The target is ribonuclease VapC from Myxococcales, a member of a family best known as the toxins of bacterial toxin–antitoxin systems. The site combines a helical surface, where hydrophobic and charged residues sit side by side, with nearby loops and the N-terminal segment.

Target sequence: MTVASTQLLLDTNILVHIFRGRTAAAVLERKYQFGQRSPRPAISVVSKGEILSLALQFGWGTDKVTRVEDTLARMPTVDISSRVVHDAYARLDHASTTQGITMGKNDLWIAASALVVDATLLTMDDDFGHLVPQGLRLERVQEAALRSEP

The binder is a nanobody, starting from this sequence: QVQLVESGGGSVQAGGSLRLSCAASGRTDIIIAMAWFRQAPGKERENVAVIHTVNGITYYAESVKGRFTISRDNAKNTVYLQMNSLKPEDTAVYYCAAKSVFSRGPYGEEAYDYWGQGTQVTVSS

Structure prediction before any mutation:
Amino acid sequence: MTVASTQLLLDTNILVHIFRGRTAAAVLERKYQFGQRSPRPAISVVSKGEILSLALQFGWGTDKVTRVEDTLARMPTVDISSRVVHDAYARLDHASTTQGITMGKNDLWIAASALVVDATLLTMDDDFGHLVPQGLRLERVQEAALRSEP
Amino acid sequence: QVQLVESGGGSVQAGGSLRLSCAASGRTDIIIAMAWFRQAPGKERENVAVIHTVNGITYYAESVKGRFTISRDNAKNTVYLQMNSLKPEDTAVYYCAAKSVFSRGPYGEEAYDYWGQGTQVTVSS
Repeated sequence: MTVASTQLLLDTNILVHIFRGRTAAAVLERKYQFGQRSPRPAISVVSKGEILSLALQFGWGTDKVTRVEDTLARMPTVDISSRVVHDAYARLDHASTTQGITMGKNDLWIAASALVVDATLLTMDDDFGHLVPQGLRLERVQEAALRSEP
Repeated sequence: QVQLVESGGGSVQAGGSLRLSCAASGRTDIIIAMAWFRQAPGKERENVAVIHTVNGITYYAESVKGRFTISRDNAKNTVYLQMNSLKPEDTAVYYCAAKSVFSRGPYGEEAYDYWGQGTQVTVSS
């Protein structure tokens, strides 16, 4: 199929790097062209809760939290209330359990969100690899690729 | 447990238009994408257009971009392909296909679990 670029769905750890580091955000934008993509990168609604929880844990100030909220409000968001997402979640959880792999529940919801919108999950974790045979498309970002500035 | 029935094929002069329809029935709640494929005699089947059911995003093959439009009527579980400015090279059997949430295939026709029987489109010069 000669379709234009597929949609990306961003895992929470990608969002964390975008919000915490100017260098990591610039590297990610340069590589994945988030602002230039059509369709725009999506997130799971689960990641909205996670990033706001992390904002509290990191003690982010009001101005930064406002910018985070504004960014999240502009992102296409995959809700988890529909039956199709529930079916995806159940299949991915069952596949993991059958292989003896324990996954975090939020990771399962994020992977299910990517499946149902036929997106590529962009993540820094290697915990998703066993789900690729279930139809999950996966792009792993390695820490070294984000080049921390001294 | 999903059935797909195409309609709207036929013969038309070059430059003309046709609208294909694909009605889905059965367990349509598991469908995450619907697509049109086509196969000309002696050629491999190719993806023409895709519409995703959750977010409405569409994709088109370069050969049809700007001329064909895929759309969906959620209330009727029906997908349409509006084909304008038809050319003789658009002559093919057109297939409706659906990808379920249970699909394990990569992107491409192998990812589609359900297929219609096809409808012939013939464009004469």

All structures and binding effects described here are predicted by computation, and none has been measured. Numbering is sequential along each chain and follows no antibody scheme.

In the starting model, the binder's CDR2 lies over target Val116, Val117 and Asp118, CDR3 reaches Ala88, Arg91 and Arg137, and CDR1 sits near Arg83 and Asp87. Each mutant is built on, and compared with, the best design so far, called the template.

Upon the substitutions I57R, K99R, F102Y and G108S, the complex is predicted to form less readily. In the template, binder Ile57 rests on target Pro39, Lys99 forms a salt bridge with target Asp118, and Phe102 lies against target Arg91, while Gly108 has no stable contact. The mutant cannot be placed reliably, and no single substitution can be blamed.

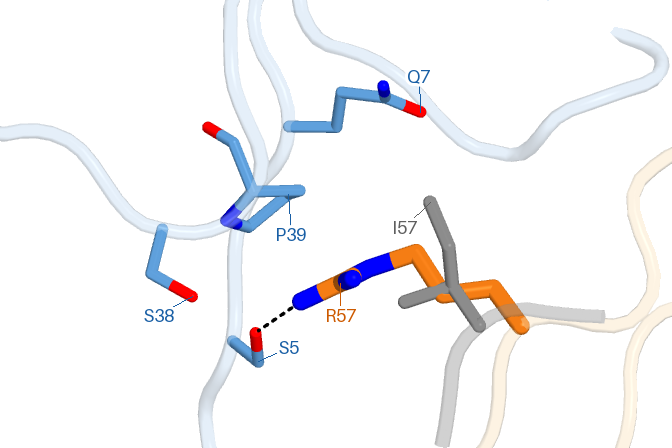
I57R beside target Ser5, Gln7, Ser38 and Pro39, with the old side chain gray, the new one orange and target residues blue. The close-ups each come from a single predicted structure, whose polar contacts are dashed; the description keeps to bonds found in a majority of the models.

K99H may render the binder less potent at binding the target than the template. The mutant's binding mode is uncertain, but histidine is shorter than lysine and mostly neutral, so it probably cannot maintain the salt bridge to target Asp118.

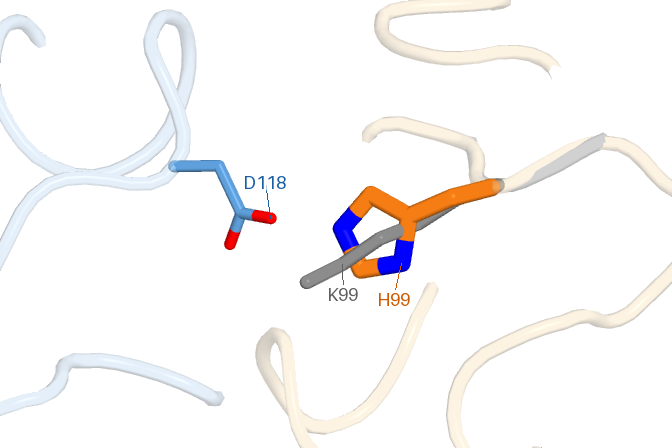
K99H, overlaid on the template's pose, beside target Asp118.

According to the prediction, the mutant with R27I, D29R, V50D and V101A binds worse than the template. It removes like-charge pairings of binder Arg27 with target Arg83 and binder Asp29 with target Asp87. However, it also trims Val101, which sits against target Val84 and Ala88, and puts a charge at position 50. These costs may outweigh any relief, though no dependable structure is available to separate them.

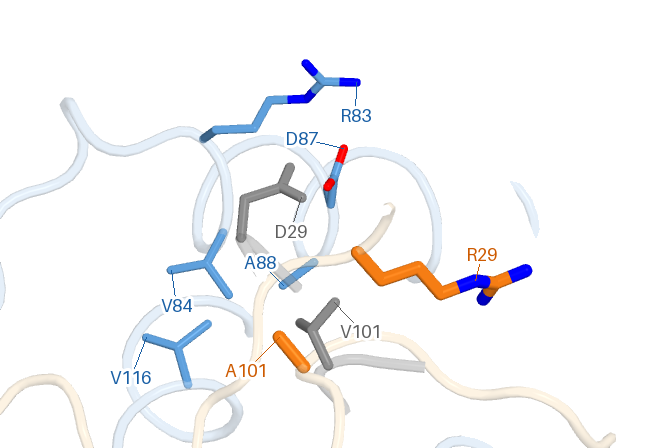
V101A and D29R, overlaid on the template's pose, with target Arg83, Val84, Asp87 and Ala88.

With D29G, I57N, V101L and P106I, the modelled complex forms more readily, and this mutant becomes the template. Gly29 removes the negative charge near target Asp87. Asn57 keeps the contact with target Pro39 and adds a hydrogen bond to Gln7, while binder Asn55 loses its own bond to that residue. Leu101 trades target Val84 for Asp87 and Leu115, and Ile106 reaches target Arg137, where proline had no stable contact. Elsewhere, binder Asn47, Val50 and Tyr59 gain contacts with the target's N-terminal segment. The improvement belongs to the set, and need not come from every member.

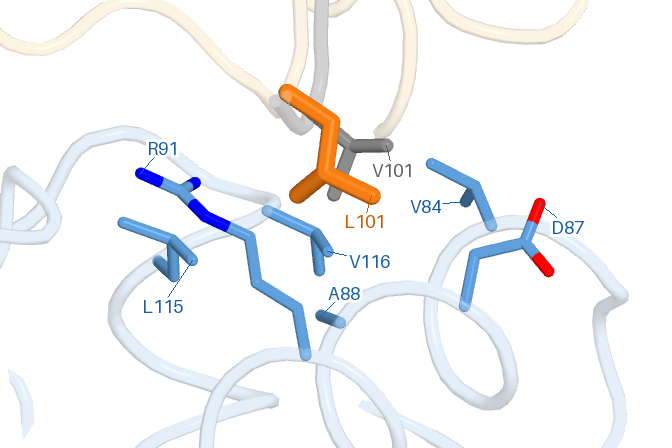
V101L among target Val84, Asp87, Ala88, Arg91 and Leu115.

V54N is predicted to make the binder far less potent at binding than the template. Val54 in CDR2 nestles against target Val116 and Val117. The mutant has no reliable placement, but a polar amide would plausibly lose water here without finding hydrogen-bond partners.

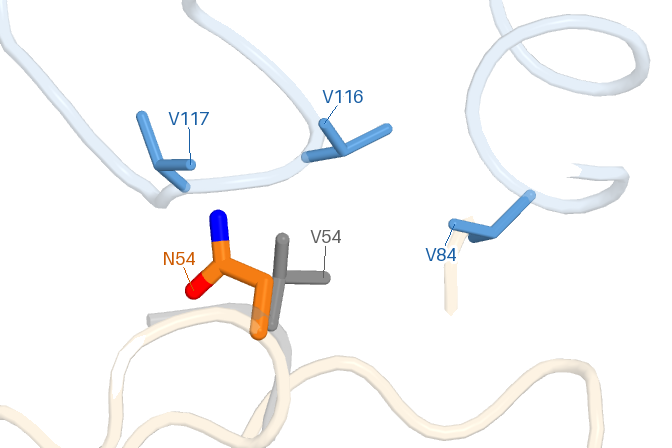
V54N, overlaid on the template's pose, with target Val84, Val116 and Val117.

The H52I mutant is computed to bind better than the template, and the substitution is carried forward. Binder His52 touches and hydrogen-bonds to target Asp118. Isoleucine gives up the bond but contacts both Val117 and Asp118, suggesting that nonpolar coverage is worth more here, especially as binder Lys99 already pairs with the aspartate.

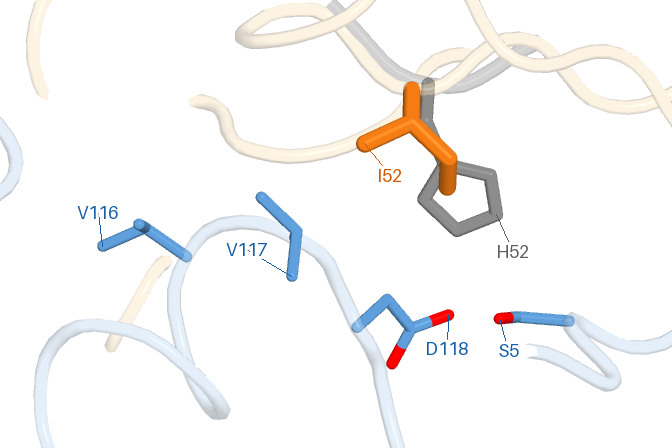
H52I with target Ser5, Val116, Val117 and Asp118.

Upon L101F, the complex is expected to form far less readily. Binder Leu101 fits against target Asp87, Ala88 and Leu115. A rigid aromatic ring is probably too large for this space, although the mutant's structure is too uncertain to confirm a clash.

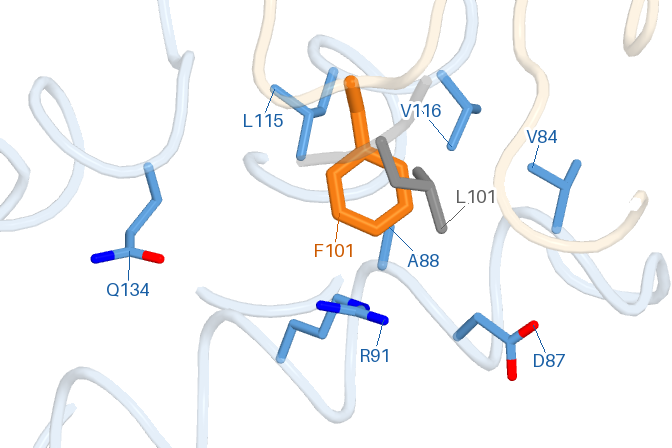
L101F among target Val84, Asp87, Ala88, Arg91 and Leu115.

Together, V50Y, I52M, Y59S and Y107F leave the binder far less potent in predicted binding. In the template, Tyr59 lies across target Ala4, Ser5 and Pro39 and hydrogen-bonds to Ser5, a surface that serine could hardly cover. Val50 only grazes target Val3, so tyrosine might crowd that spot. The Ile52 contact is also altered, while Tyr107 has no persistent partner in this template. Without a trustworthy model of the mutant, the cause stays open.

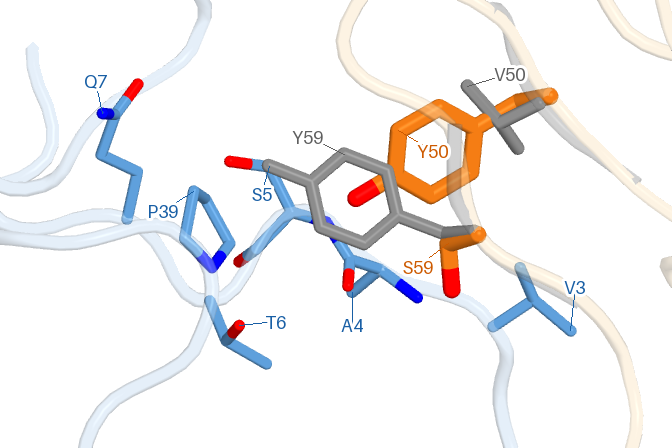
Y59S and V50Y, overlaid on the template's pose, with target Val3 through Gln7 and Pro39.

According to the prediction, the N55R mutant binds far worse than the template. Binder Asn55 touches target Val117 and, in this template, again hydrogen-bonds to Gln7. No clear binding mode emerges with arginine, whose long, charged side chain likely fits poorly where a short amide sits.

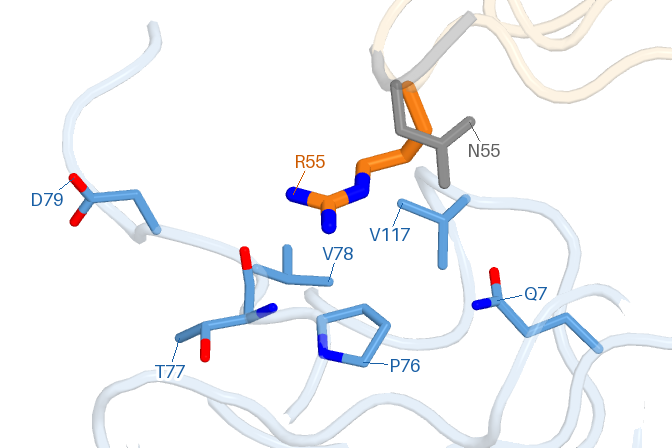
N55R, overlaid on the template's pose, with target Gln7, Pro76 through Asp79 and Val117.

Upon L101V, the modelled complex forms far more readily, and this return to the starting residue enters the template. Leucine contacts target Asp87, Ala88 and Leu115, whereas valine settles on Val84 and Ala88 and makes a backbone hydrogen bond to Arg91. Binder Ile32 gains contact with target Leu115 and binder Phe102 with target Asp87, although Arg27 again approaches the like-charged target Arg83. The smaller side chain seems to let the surrounding loops seat better. The earlier set containing V101L therefore probably succeeds in spite of it.

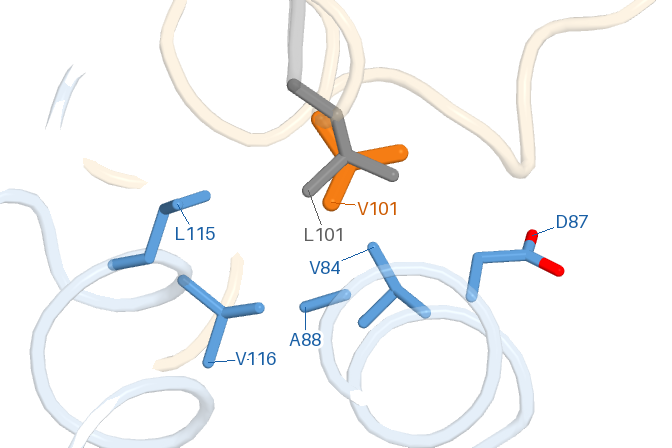
L101V among target Val84, Asp87, Ala88, Leu115 and Val116.

Y107D is predicted to leave the binder about equally potent at binding, and the template keeps tyrosine. Tyr107 leans on target Ala4 and Arg137, while aspartate touches Thr2 and forms a salt bridge with Arg137. The new charge pair appears only to offset the lost aromatic contact.

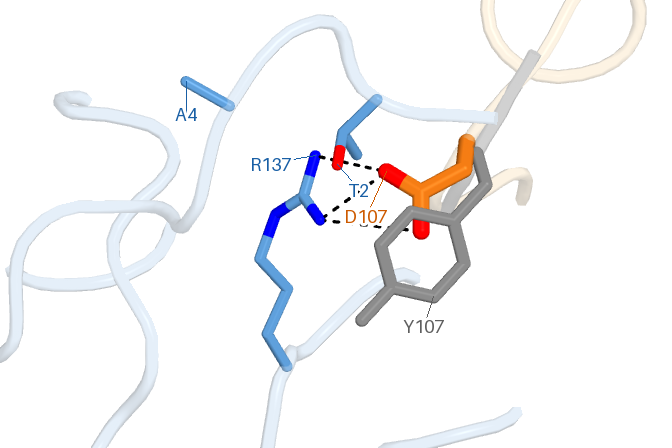
Y107D with target Thr2, Ala4 and Arg137.

The mutant carrying I30V, Y59I, F102D and R104W is computed to bind far worse than the template. Ile30 is marginal to the interface, but Y59I removes the ring and hydroxyl that engage the target's N-terminal segment. F102D replaces a ring lying on target Asp87 and Arg91 with a charge that Asp87 could repel. R104W removes a positive charge near target Arg91 but adds bulk by Gln134. The mutant's position is unresolved, so these remain candidate explanations.

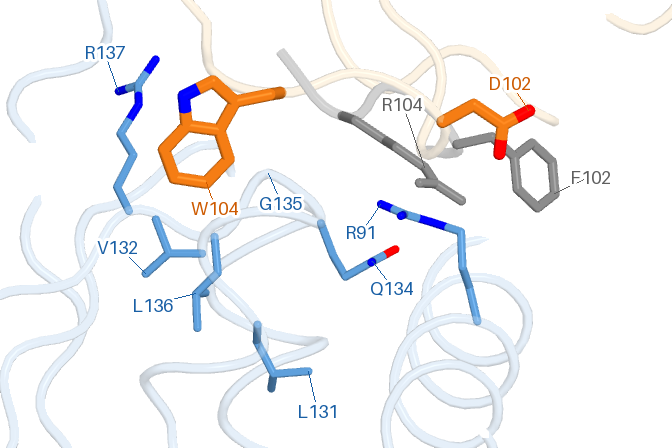
R104W and F102D, overlaid on the template's pose, with target Arg91, Gln134 and Arg137.

With I52M, N57D, Y59L and S103Y, the complex is predicted to form far less readily. Three CDR2 contacts are exposed to change: Ile52 with target Val117 and Asp118, Asn57 with target Gln7 and Pro39, and Tyr59 with target Ala4, Ser5 and Pro39. Ser103 bonds to target Arg91 through its backbone, which a bulky tyrosine could displace. The mutant yields no convincing structure, and the effects cannot be separated.

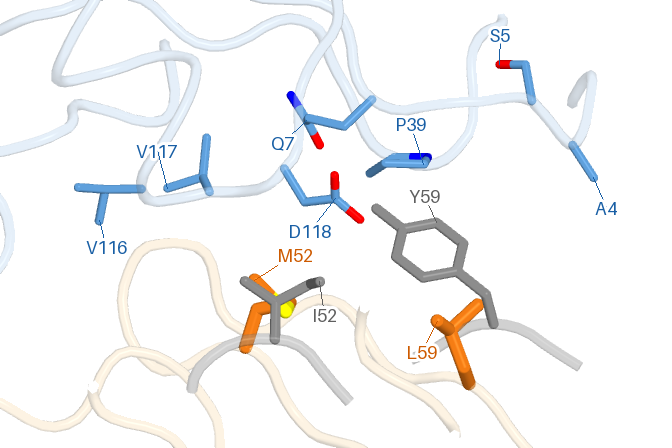
Y59L and I52M with target Ala4, Ser5, Pro39, Val117 and Asp118.

I32T, Y59R, F102L and Y107G are expected to render the binder far less potent at binding than the template. Threonine brings polarity to where Ile32 meets target Leu115 and Val116, and the other substitutions each remove an aromatic ring from the interface. Lost nonpolar contact is a reasonable explanation, though the mutant cannot be positioned with confidence.

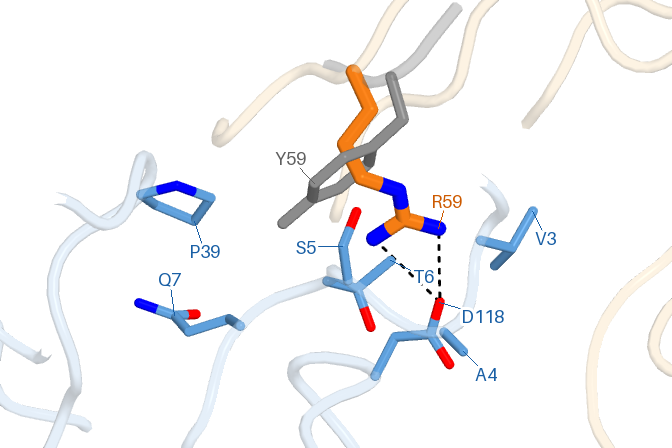
Y59R with target Val3 through Gln7, Pro39 and Asp118.

According to the prediction, the K99R mutant binds worse than the template. Arginine keeps the salt bridge to target Asp118, remains near the like-charged Arg137, and adds a hydrogen bond to the backbone of Gly135. Meanwhile, binder Arg104 loses contact with target Gln134. The larger group may disturb CDR3 by more than the extra bond repays.

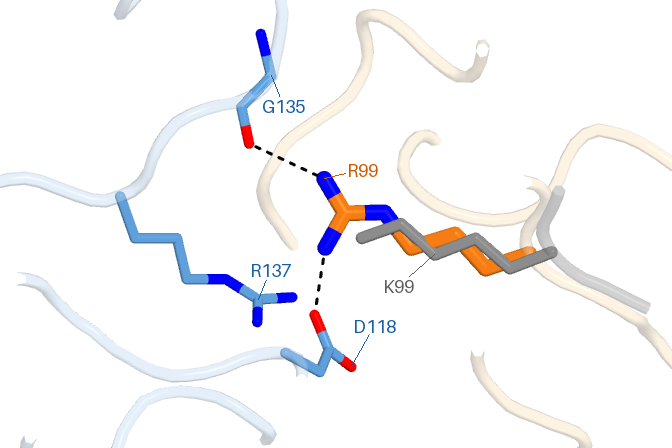
K99R with target Asp118, Gly135 and Arg137.

Upon G29D, the modelled complex forms less readily, so glycine stays. Gly29 just brushes target Val84, and aspartate only skims Arg83 and Val84. Farther away, binder Arg104 loses target Gln134, and binder Ile106 loses its backbone hydrogen bond to target Arg137. This reversal supports a contribution from D29G, but the local contacts do not explain why.

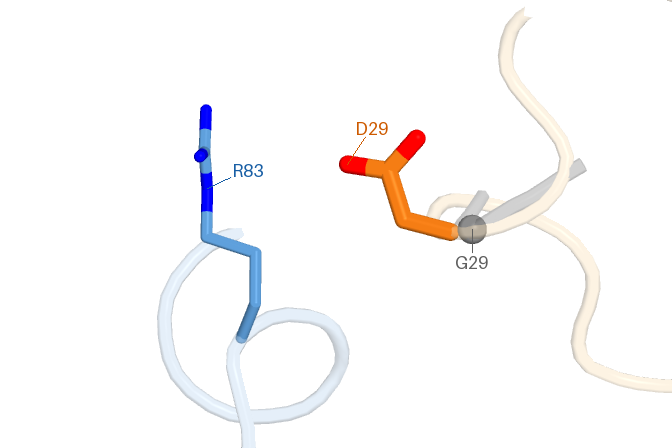
G29D beside target Arg83.

The best design overall carries D29G, H52I, I57N and P106I. It is predicted to bind far better than the starting nanobody, and its interface is modelled with confidence.

Final sequence: QVQLVESGGGSVQAGGSLRLSCAASGRTGIIIAMAWFRQAPGKERENVAVIITVNGNTYYAESVKGRFTISRDNAKNTVYLQMNSLKPEDTAVYYCAAKSVFSRGIYGEEAYDYWGQGTQVTVSS

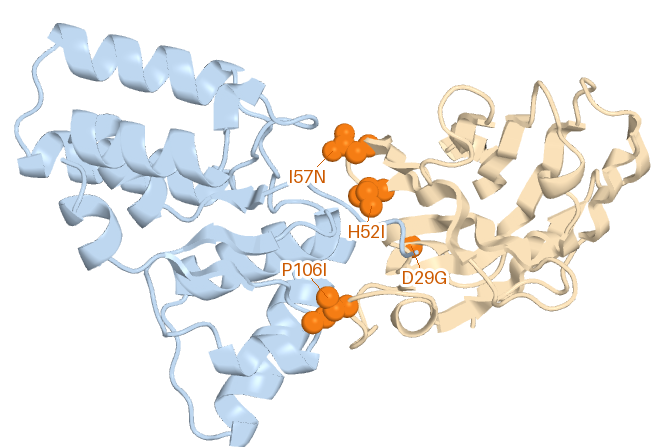
The final complex, with the target pale blue, the binder pale orange and side chains that differ from the start as orange spheres.

The predictions favor a binder that covers the target's hydrophobic helical surface with compact aliphatic side chains: Ile32, Ile52 and Val54 over target Leu115 through Val117, and Val101 on target Val84 and Ala88. For the salt bridge to target Asp118, they prefer lysine at position 99 to histidine or arginine. Short amides at 55 and 57 hydrogen-bond to target Gln7, and glycine is preferred to aspartate at 29.

Around this core, the favored design has Tyr59 against the target's N-terminal segment, Phe102 on target Asp87 and Arg91, and Ile106 on target Arg137, although these positions, like 32 and 57, are tested only in combinations. Position 107 accepts tyrosine or aspartate. The models argue against leucine or phenylalanine at 101, a polar amide at 54, arginine at 55, and replacing several established contacts at once, particularly in sets that remove Tyr59.